Designing a minibinder against an HxlR-type helix-turn-helix protein

The target was an HTH hxlR-type domain-containing protein from Pseudomonadota. Its binding site was a mostly helical surface, with a hydrophobic patch bordered by charged and polar residues.

Target sequence: MSVTHTDVRHYASLEPCGSTDHVDCGLRLVLDRLGEQWTVMTLAELSVGPRRYRELERSLDGISQRMMTLTLRRLERDGHVLRHVTPTVPPSVTYELSPLGRSFASQVAALVGWSAQVKSAKEAAQNDFDRHGQK

Starting binder, 79 residues: PSKEEIMKAKLRKLKDATAELSRKIKKAGRVTKEDREKFENIKSQAEEVINSDPDAPKALAIYVLLYKLSKLRKRIEAN

The two are predicted to dock like this:
Amino acid sequence: MSVTHTDVRHYASLEPCGSTDHVDCGLRLVLDRLGEQWTVMTLAELSVGPRRYRELERSLDGISQRMMTLTLRRLERDGHVLRHVTPTVPPSVTYELSPLGRSFASQVAALVGWSAQVKSAKEAAQNDFDRHGQK
Amino acid sequence: PSKEEIMKAKLRKLKDATAELSRKIKKAGRVTKEDREKFENIKSQAEEVINSDPDAPKALAIYVLLYKLSKLRKRIEAN
Repeated sequence: MSVTHTDVRHYASLEPCGSTDHVDCGLRLVLDRLGEQWTVMTLAELSVGPRRYRELERSLDGISQRMMTLTLRRLERDGHVLRHVTPTVPPSVTYELSPLGRSFASQVAALVGWSAQVKSAKEAAQNDFDRHGQK
Repeated sequence: PSKEEIMKAKLRKLKDATAELSRKIKKAGRVTKEDREKFENIKSQAEEVINSDPDAPKALAIYVLLYKLSKLRKRIEAN
């Protein structure tokens, strides 16, 4: 049975989502993370270089400590962030992007770049819509 | 345009936006201590990005810093 099914319609074009076993596909994981504002902000900060917890907290203005811990745990669990503990007194903890995390940040940047490229067209469409909304 | 030219343009935008907000903060009479600290933090991060390895993948950082600068500028101008 070779239906495994390299059926082009579903599996070849959406390989991360090709399992019929209801395994969370790569697309769902990405969408879940993009919907979290602090995920994108954390990726951006760490793309510049490794950061200590307090450095991240300062750059992520308005984030609660609980939300920052949760965001970092999710990114670490997904393989995007590496947590390093140096056994100093007190212990020194730093975070950095893994190679997978750098790849993810690059894809997010591409999406943001596209949005920037079409900004004028989007603004024109918004103005047209608002004008035809008949005040 | 080459990838290098696109990155140089992004870095120029970041540098210019940072300098512009710095001037607005110096002229504004009602900038809170909190907003001054936010700006200094953003400025420090922007300088790090501008001075980093030109080949480093830093586009997302640039976009986020531009966003932060725009939000802070609007907040200050609303005062």

All structures and binding outcomes here were predicted by computation, not measured in an assay.

At the start, binder helix 3 covered the patch: L60 lay against target L43, A44, A105, V108 and A109, with binder Y63, V64 and Y67 packed alongside. From helix 2, binder K38 and E48 formed salt bridges with target D61 and R51. Each step made substitutions in the current lead, the best binder so far, and only improvements were carried forward.

1. The N41→L + L60→M + A61→H substitutions compromised predicted affinity. Binder N41 and A61 had only grazed the target, whereas L60 had filled the hydrophobic patch. The variant could not be placed reliably. A longer methionine beside a bulky histidine may have fitted poorly, but their effects were not separated.

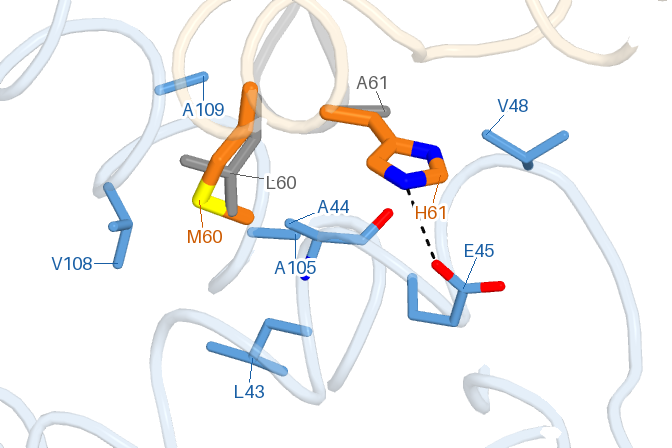
L60→M + A61→H near target L43, A44, V48 and V108, with old side chains gray, new ones orange and target residues blue. The close-ups each come from a single predicted structure, whose polar contacts are dashed; some don't hold up in repeat predictions, and the text doesn't count them.

2. For N41→I + Q45→R + K74→R, the computed verdict was destabilizing for binding. On binder helix 2, N41 had brushed target R58, and Q45 target E45 and S59, while binder K74 had no lasting contact. No dependable pose emerged, and such faint contacts did not explain the loss.

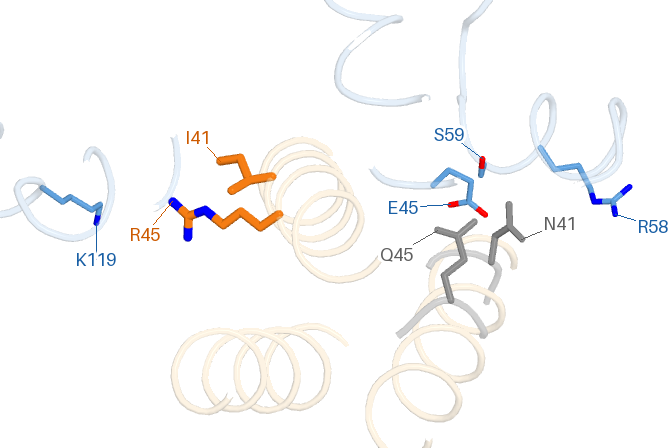
Q45→R + N41→I, laid onto the earlier pose, near target E45, R58 and S59.

3. Introducing V49→W + L60→I gave a decline in predicted binding. Binder V49 had rested on target V48, and the variant's placement was uncertain. Tryptophan may have been too large there, or isoleucine, which branches closer to the backbone than leucine, may have suited the patch less well.

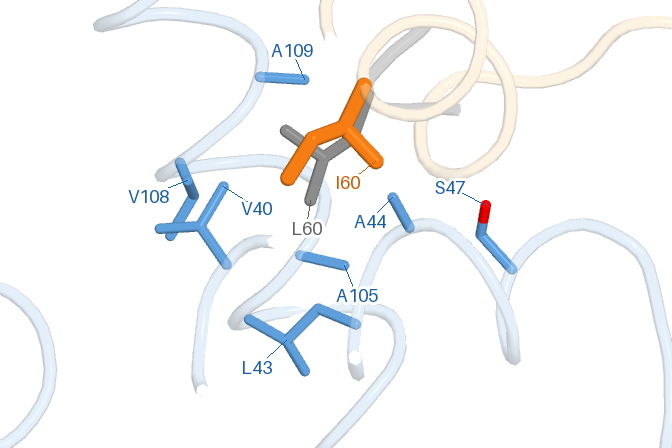
L60→I among target L43, A44, A105, V108 and A109.

4. K38→L + Q45→L + L60→F made the binder bind worse in the model. Leucine could not keep binder K38's salt bridge to target D61, and phenylalanine may have crowded the patch. Without a trustworthy pose, either explanation remained possible.

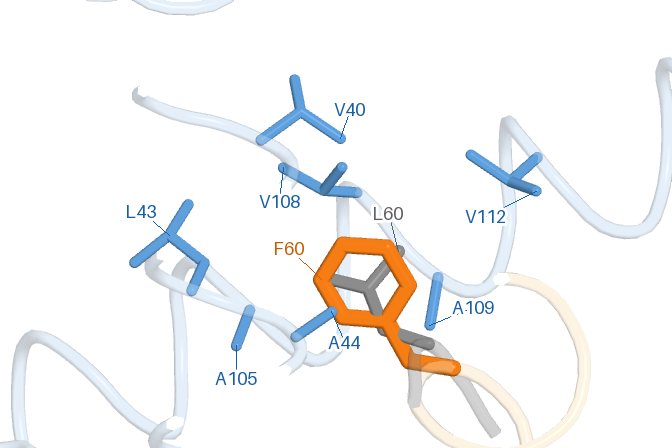
L60→F among target V40, L43, A44, V108 and V112.

5. The Q45→Y substitution left predicted affinity about the same. Unlike the glutamine, the tyrosine packed against target E45 and V48 and hydrogen-bonded to the backbone of target A44 and E45. Added contacts thus did not guarantee a gain, and the starting design remained the current lead.

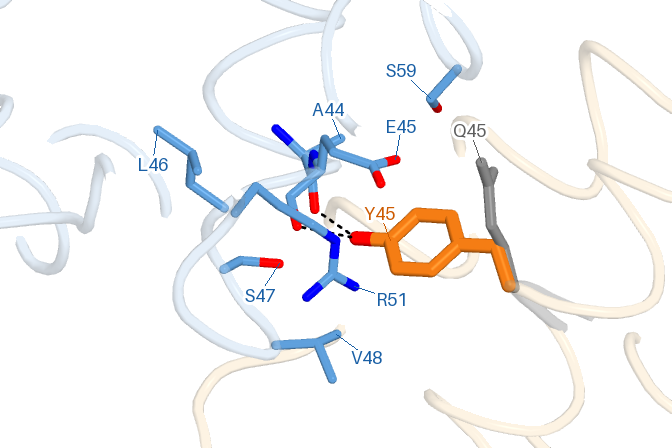
Q45→Y beside target A44, E45 and V48.

6. For K15→M + A17→Q + K68→R, the computed verdict was stabilizing for binding. On binder helix 1, M15 settled against target A44, E45 and V48, where lysine had made no steady contact; Q17 stayed off the interface. Binder R68 kept the hydrogen bond to the target S59 backbone and added a salt bridge to target E45. The pose shifted: binder K8, L11 and R12 gathered around target V48, while binder K38 and E48 lost their salt bridges. All three substitutions were carried forward.

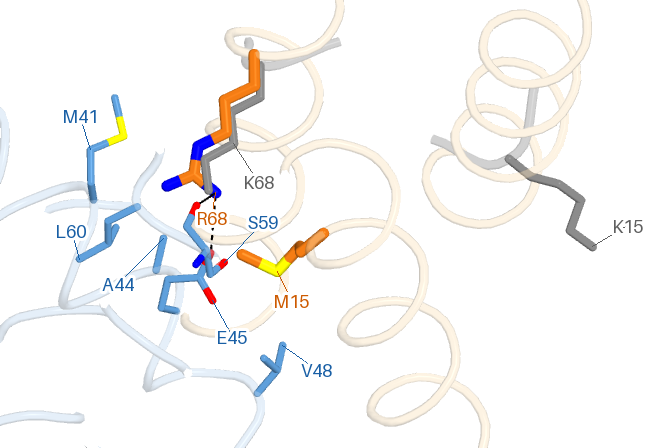
K68→R + K15→M near target A44, E45, V48 and S59.

7. Introducing K26→E + L60→P + R68→M gave a steep decline in predicted binding. Binder K26 and R68 had paired with target D61 and E45, and both positive charges were now gone. Proline could also have distorted helix 3 at the patch. No reliable pose remained to distinguish these causes.

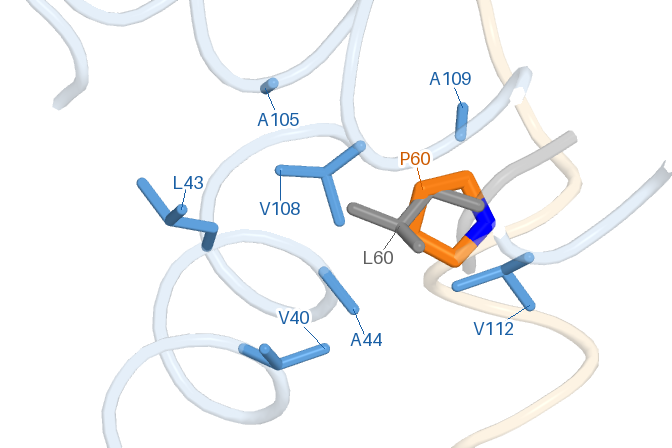
L60→P among target L43, A44, A105, V108 and A109.

8. M15→V + K26→R + V64→I made the binder bind worse in the model. Binder M15 and V64 had both touched target A44, and K26 had paired with target D61. The variant had no convincing pose. Since each substitution preserved charge or hydrophobicity, side-chain shape probably mattered.

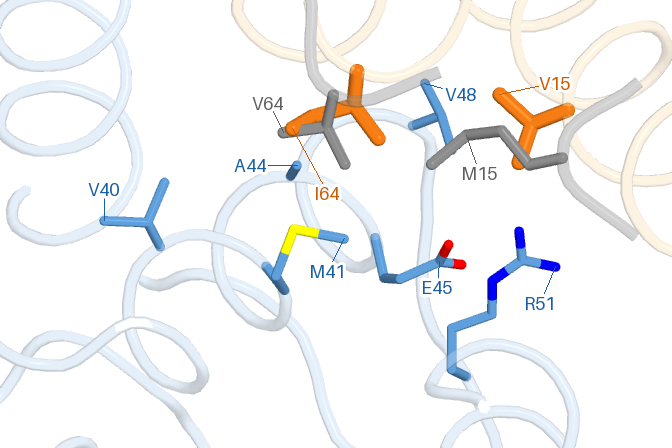
V64→I + M15→V near target M41, A44, E45 and V48.

9. The M15→K + R68→K substitutions severely compromised predicted affinity. Restoring both lysines removed the methionine packed against target V48 and the arginine paired with target E45, leaving no clear pose. The retained binder Q17 was evidently not enough to sustain the earlier gain.

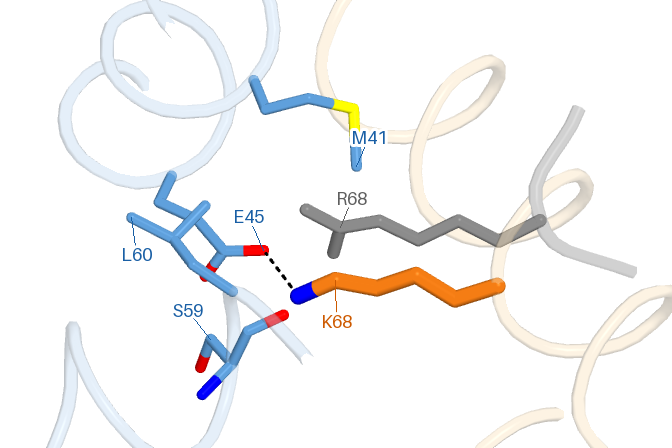
R68→K near target M41, E45 and S59.

10. For K26→A, the computed verdict was destabilizing for binding. The salt bridge to target D61 disappeared and the pose shifted: binder K38 took over D61, while binder K8, L11 and R12 left target V48. This suggested that K26 helped hold helix 1 in place.

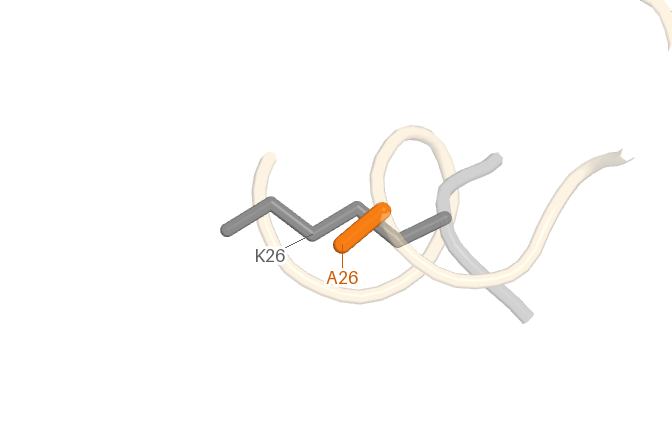
K26→A, with the old binder laid onto the new pose and no target residue close enough to draw.

11. Introducing Y63→L gave a decline in predicted binding. On binder helix 3, tyrosine had covered target V112 and G113, but leucine reached only V112. Glycine leaves a helix's backbone exposed, and a broad aromatic ring probably covered that surface better.

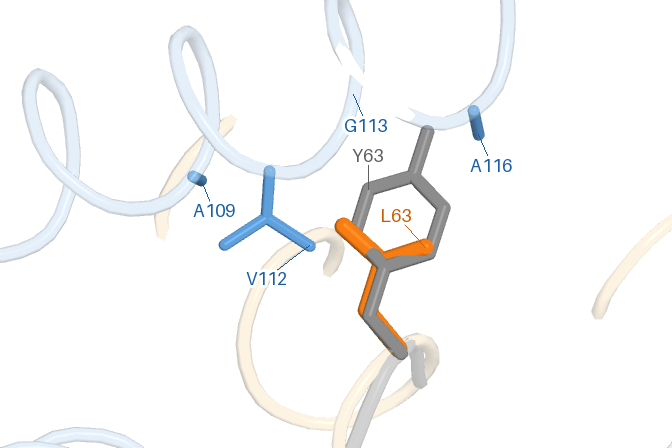
Y63→L beside target A109, V112 and G113.

12. M15→K made the binder bind far worse in the model. Methionine had lain across target A44, E45 and V48, and with lysine no dependable pose was found. This single substitution isolated the importance of binder position 15, where burying a charge against mostly nonpolar atoms was probably costly.

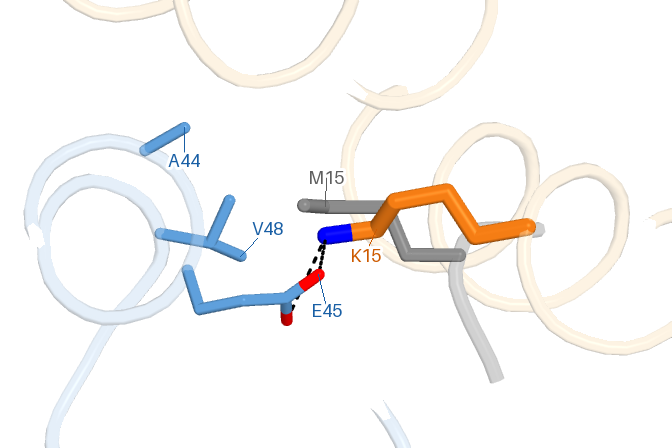
M15→K beside target A44, E45 and V48.

13. The L11→W + A19→E substitutions compromised predicted affinity. Binder L11 had touched target V48, and A19 target S59, but neither replacement held a contact. The pose shifted, restoring the original helix 2 salt bridges. Tryptophan's bulk or glutamate's charge may have dislodged helix 1.

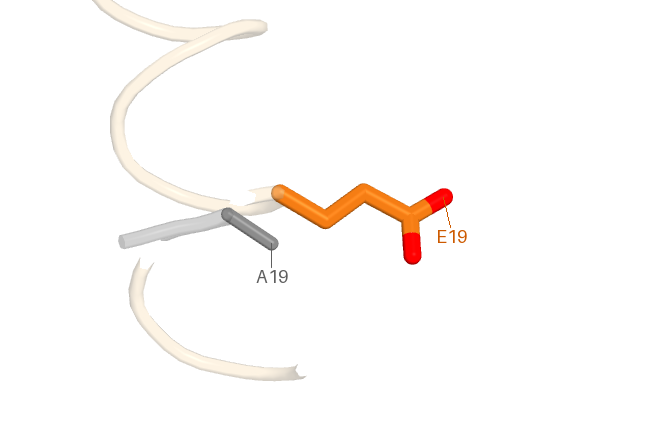
A19→E, with the old binder laid onto the new pose and no target residue within drawing range.

14. For A19→Q + N41→R, the computed verdict was stabilizing for binding. Binder Q19 kept alanine's packing against target S59 and added a hydrogen bond to its backbone. Binder R12 gained a salt bridge to target E55, though some other contacts lapsed. Binder position 41 stayed off the interface, making Q19 the likelier, but unproven, contributor. Both entered the current lead.

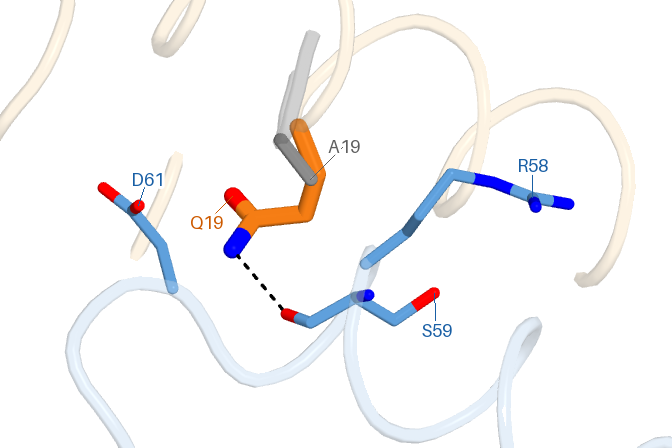
A19→Q near target R58, S59 and D61.

15. Introducing S44→K gave no real shift in predicted binding. Neither side chain at this binder helix 2 position held a contact with the target, and serine was retained.

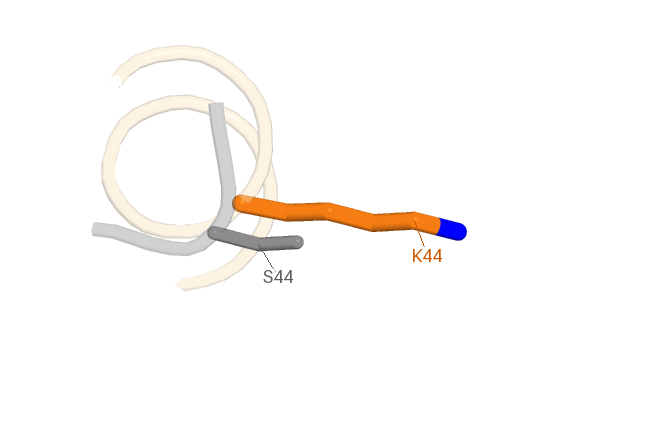
S44→K, with no target residue close enough to draw.

16. K26→Y + Y63→K made the binder bind far worse in the model. Binder K26 only grazed target D61 in the current lead, whereas Y63 still covered target V112 and G113. Trading that ring for a charge plausibly hurt, but the variant could not be placed reliably and either substitution could have contributed.

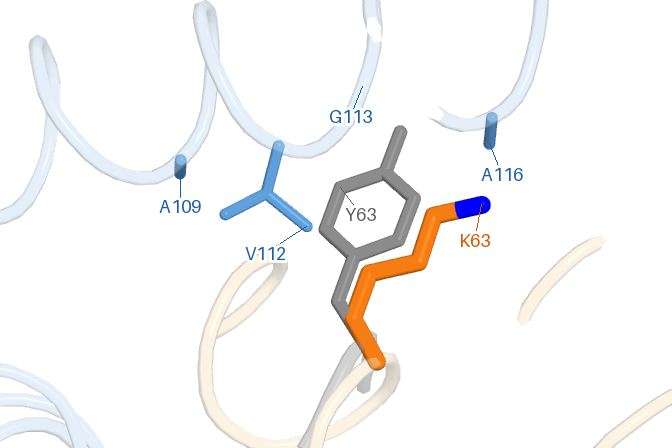
Y63→K beside target A109, V112 and G113.

17. The A59→T substitution boosted predicted affinity. This binder loop position only skimmed target A109 before and after. Binder Y63 gained packing against that alanine, while binder R12 lost target E55 and M15 lost target A44. Threonine may have adjusted how helix 3 sat, though the contacts gave no clear explanation. It was carried forward.

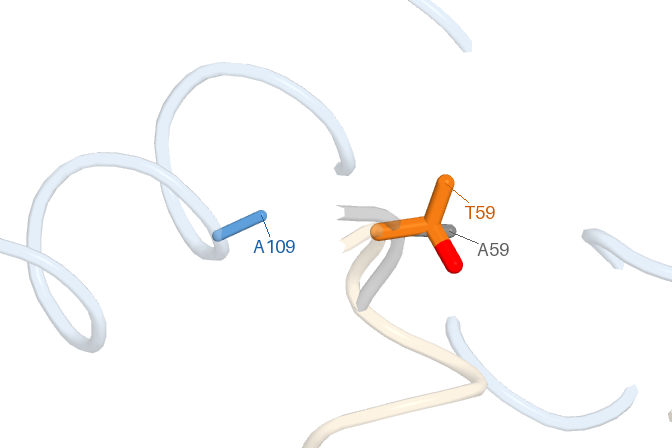
A59→T beside target A109.

18. For L66→E, the computed verdict was stabilizing for binding. Neither residue at this binder helix 3 position steadily touched the target, so contacts did not explain the gain. E66 joined the current lead.

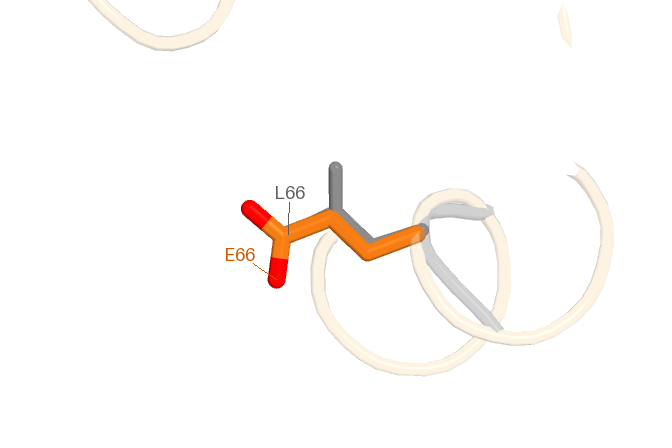
L66→E, with no target residue within drawing range.

19. Introducing R23→Q gave a steep decline in predicted binding. Binder R23 had hydrogen-bonded to the backbone of target R58 despite their like charges, whereas glutamine held no contact. The pose shifted, with binder K8 and L11 leaving target V48 and helix 2 contacts returning. Arginine's reach probably helped anchor helix 1.

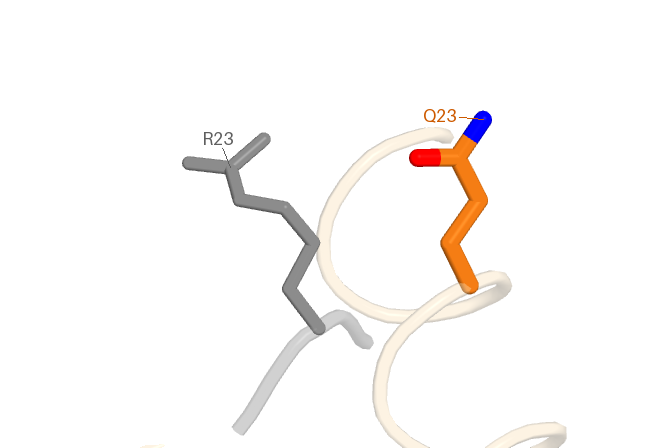
R23→Q, with the old binder laid onto the new pose and no target residue near enough to show.

The best design came from step 18 and was predicted to bind far better than the start, with a confidently modelled interface. It carried K15→M + A17→Q + A19→Q + N41→R + A59→T + L66→E + K68→R.

Final binder: PSKEEIMKAKLRKLMDQTQELSRKIKKAGRVTKEDREKFERIKSQAEEVINSDPDAPKTLAIYVLEYRLSKLRKRIEAN

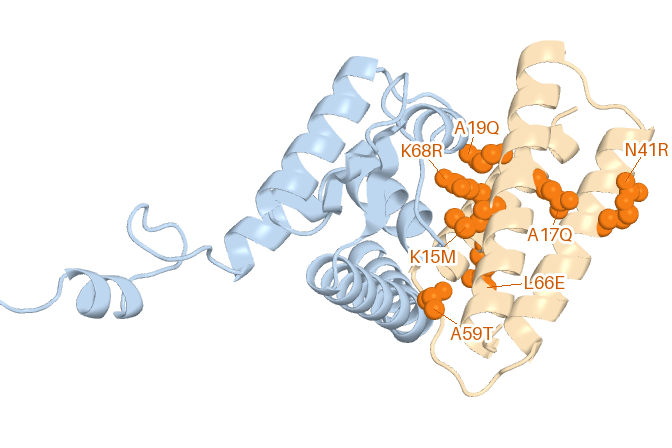
The final complex, with the target pale blue, the binder pale orange and side chains that differ from the start as orange spheres.

Overall, the predictions favored a binder that engaged this target through helices 1 and 3. On helix 3, they favored leucine at 60 in the hydrophobic patch and an aromatic ring at 63 over target V112 and G113, with binder V64 and Y67 covering target M41. On helix 1, they favored a long nonpolar side chain at 15, joining binder L11 against target V48.

Around this core, the predictions favored long polar side chains: binder K26 for target D61, and binder R23 for the target R58 backbone. Binder Q19 and R68 reached the target S59 backbone, with R68 also pairing with target E45, although neither was tested alone. Threonine at 59 and glutamate at 66 helped for less clear reasons. The predictions disfavored lysine at 15, leucine at 63 and shortening the basic side chains at 23 or 26. Every variant replacing binder L60 also lost ground, though always in company with other substitutions.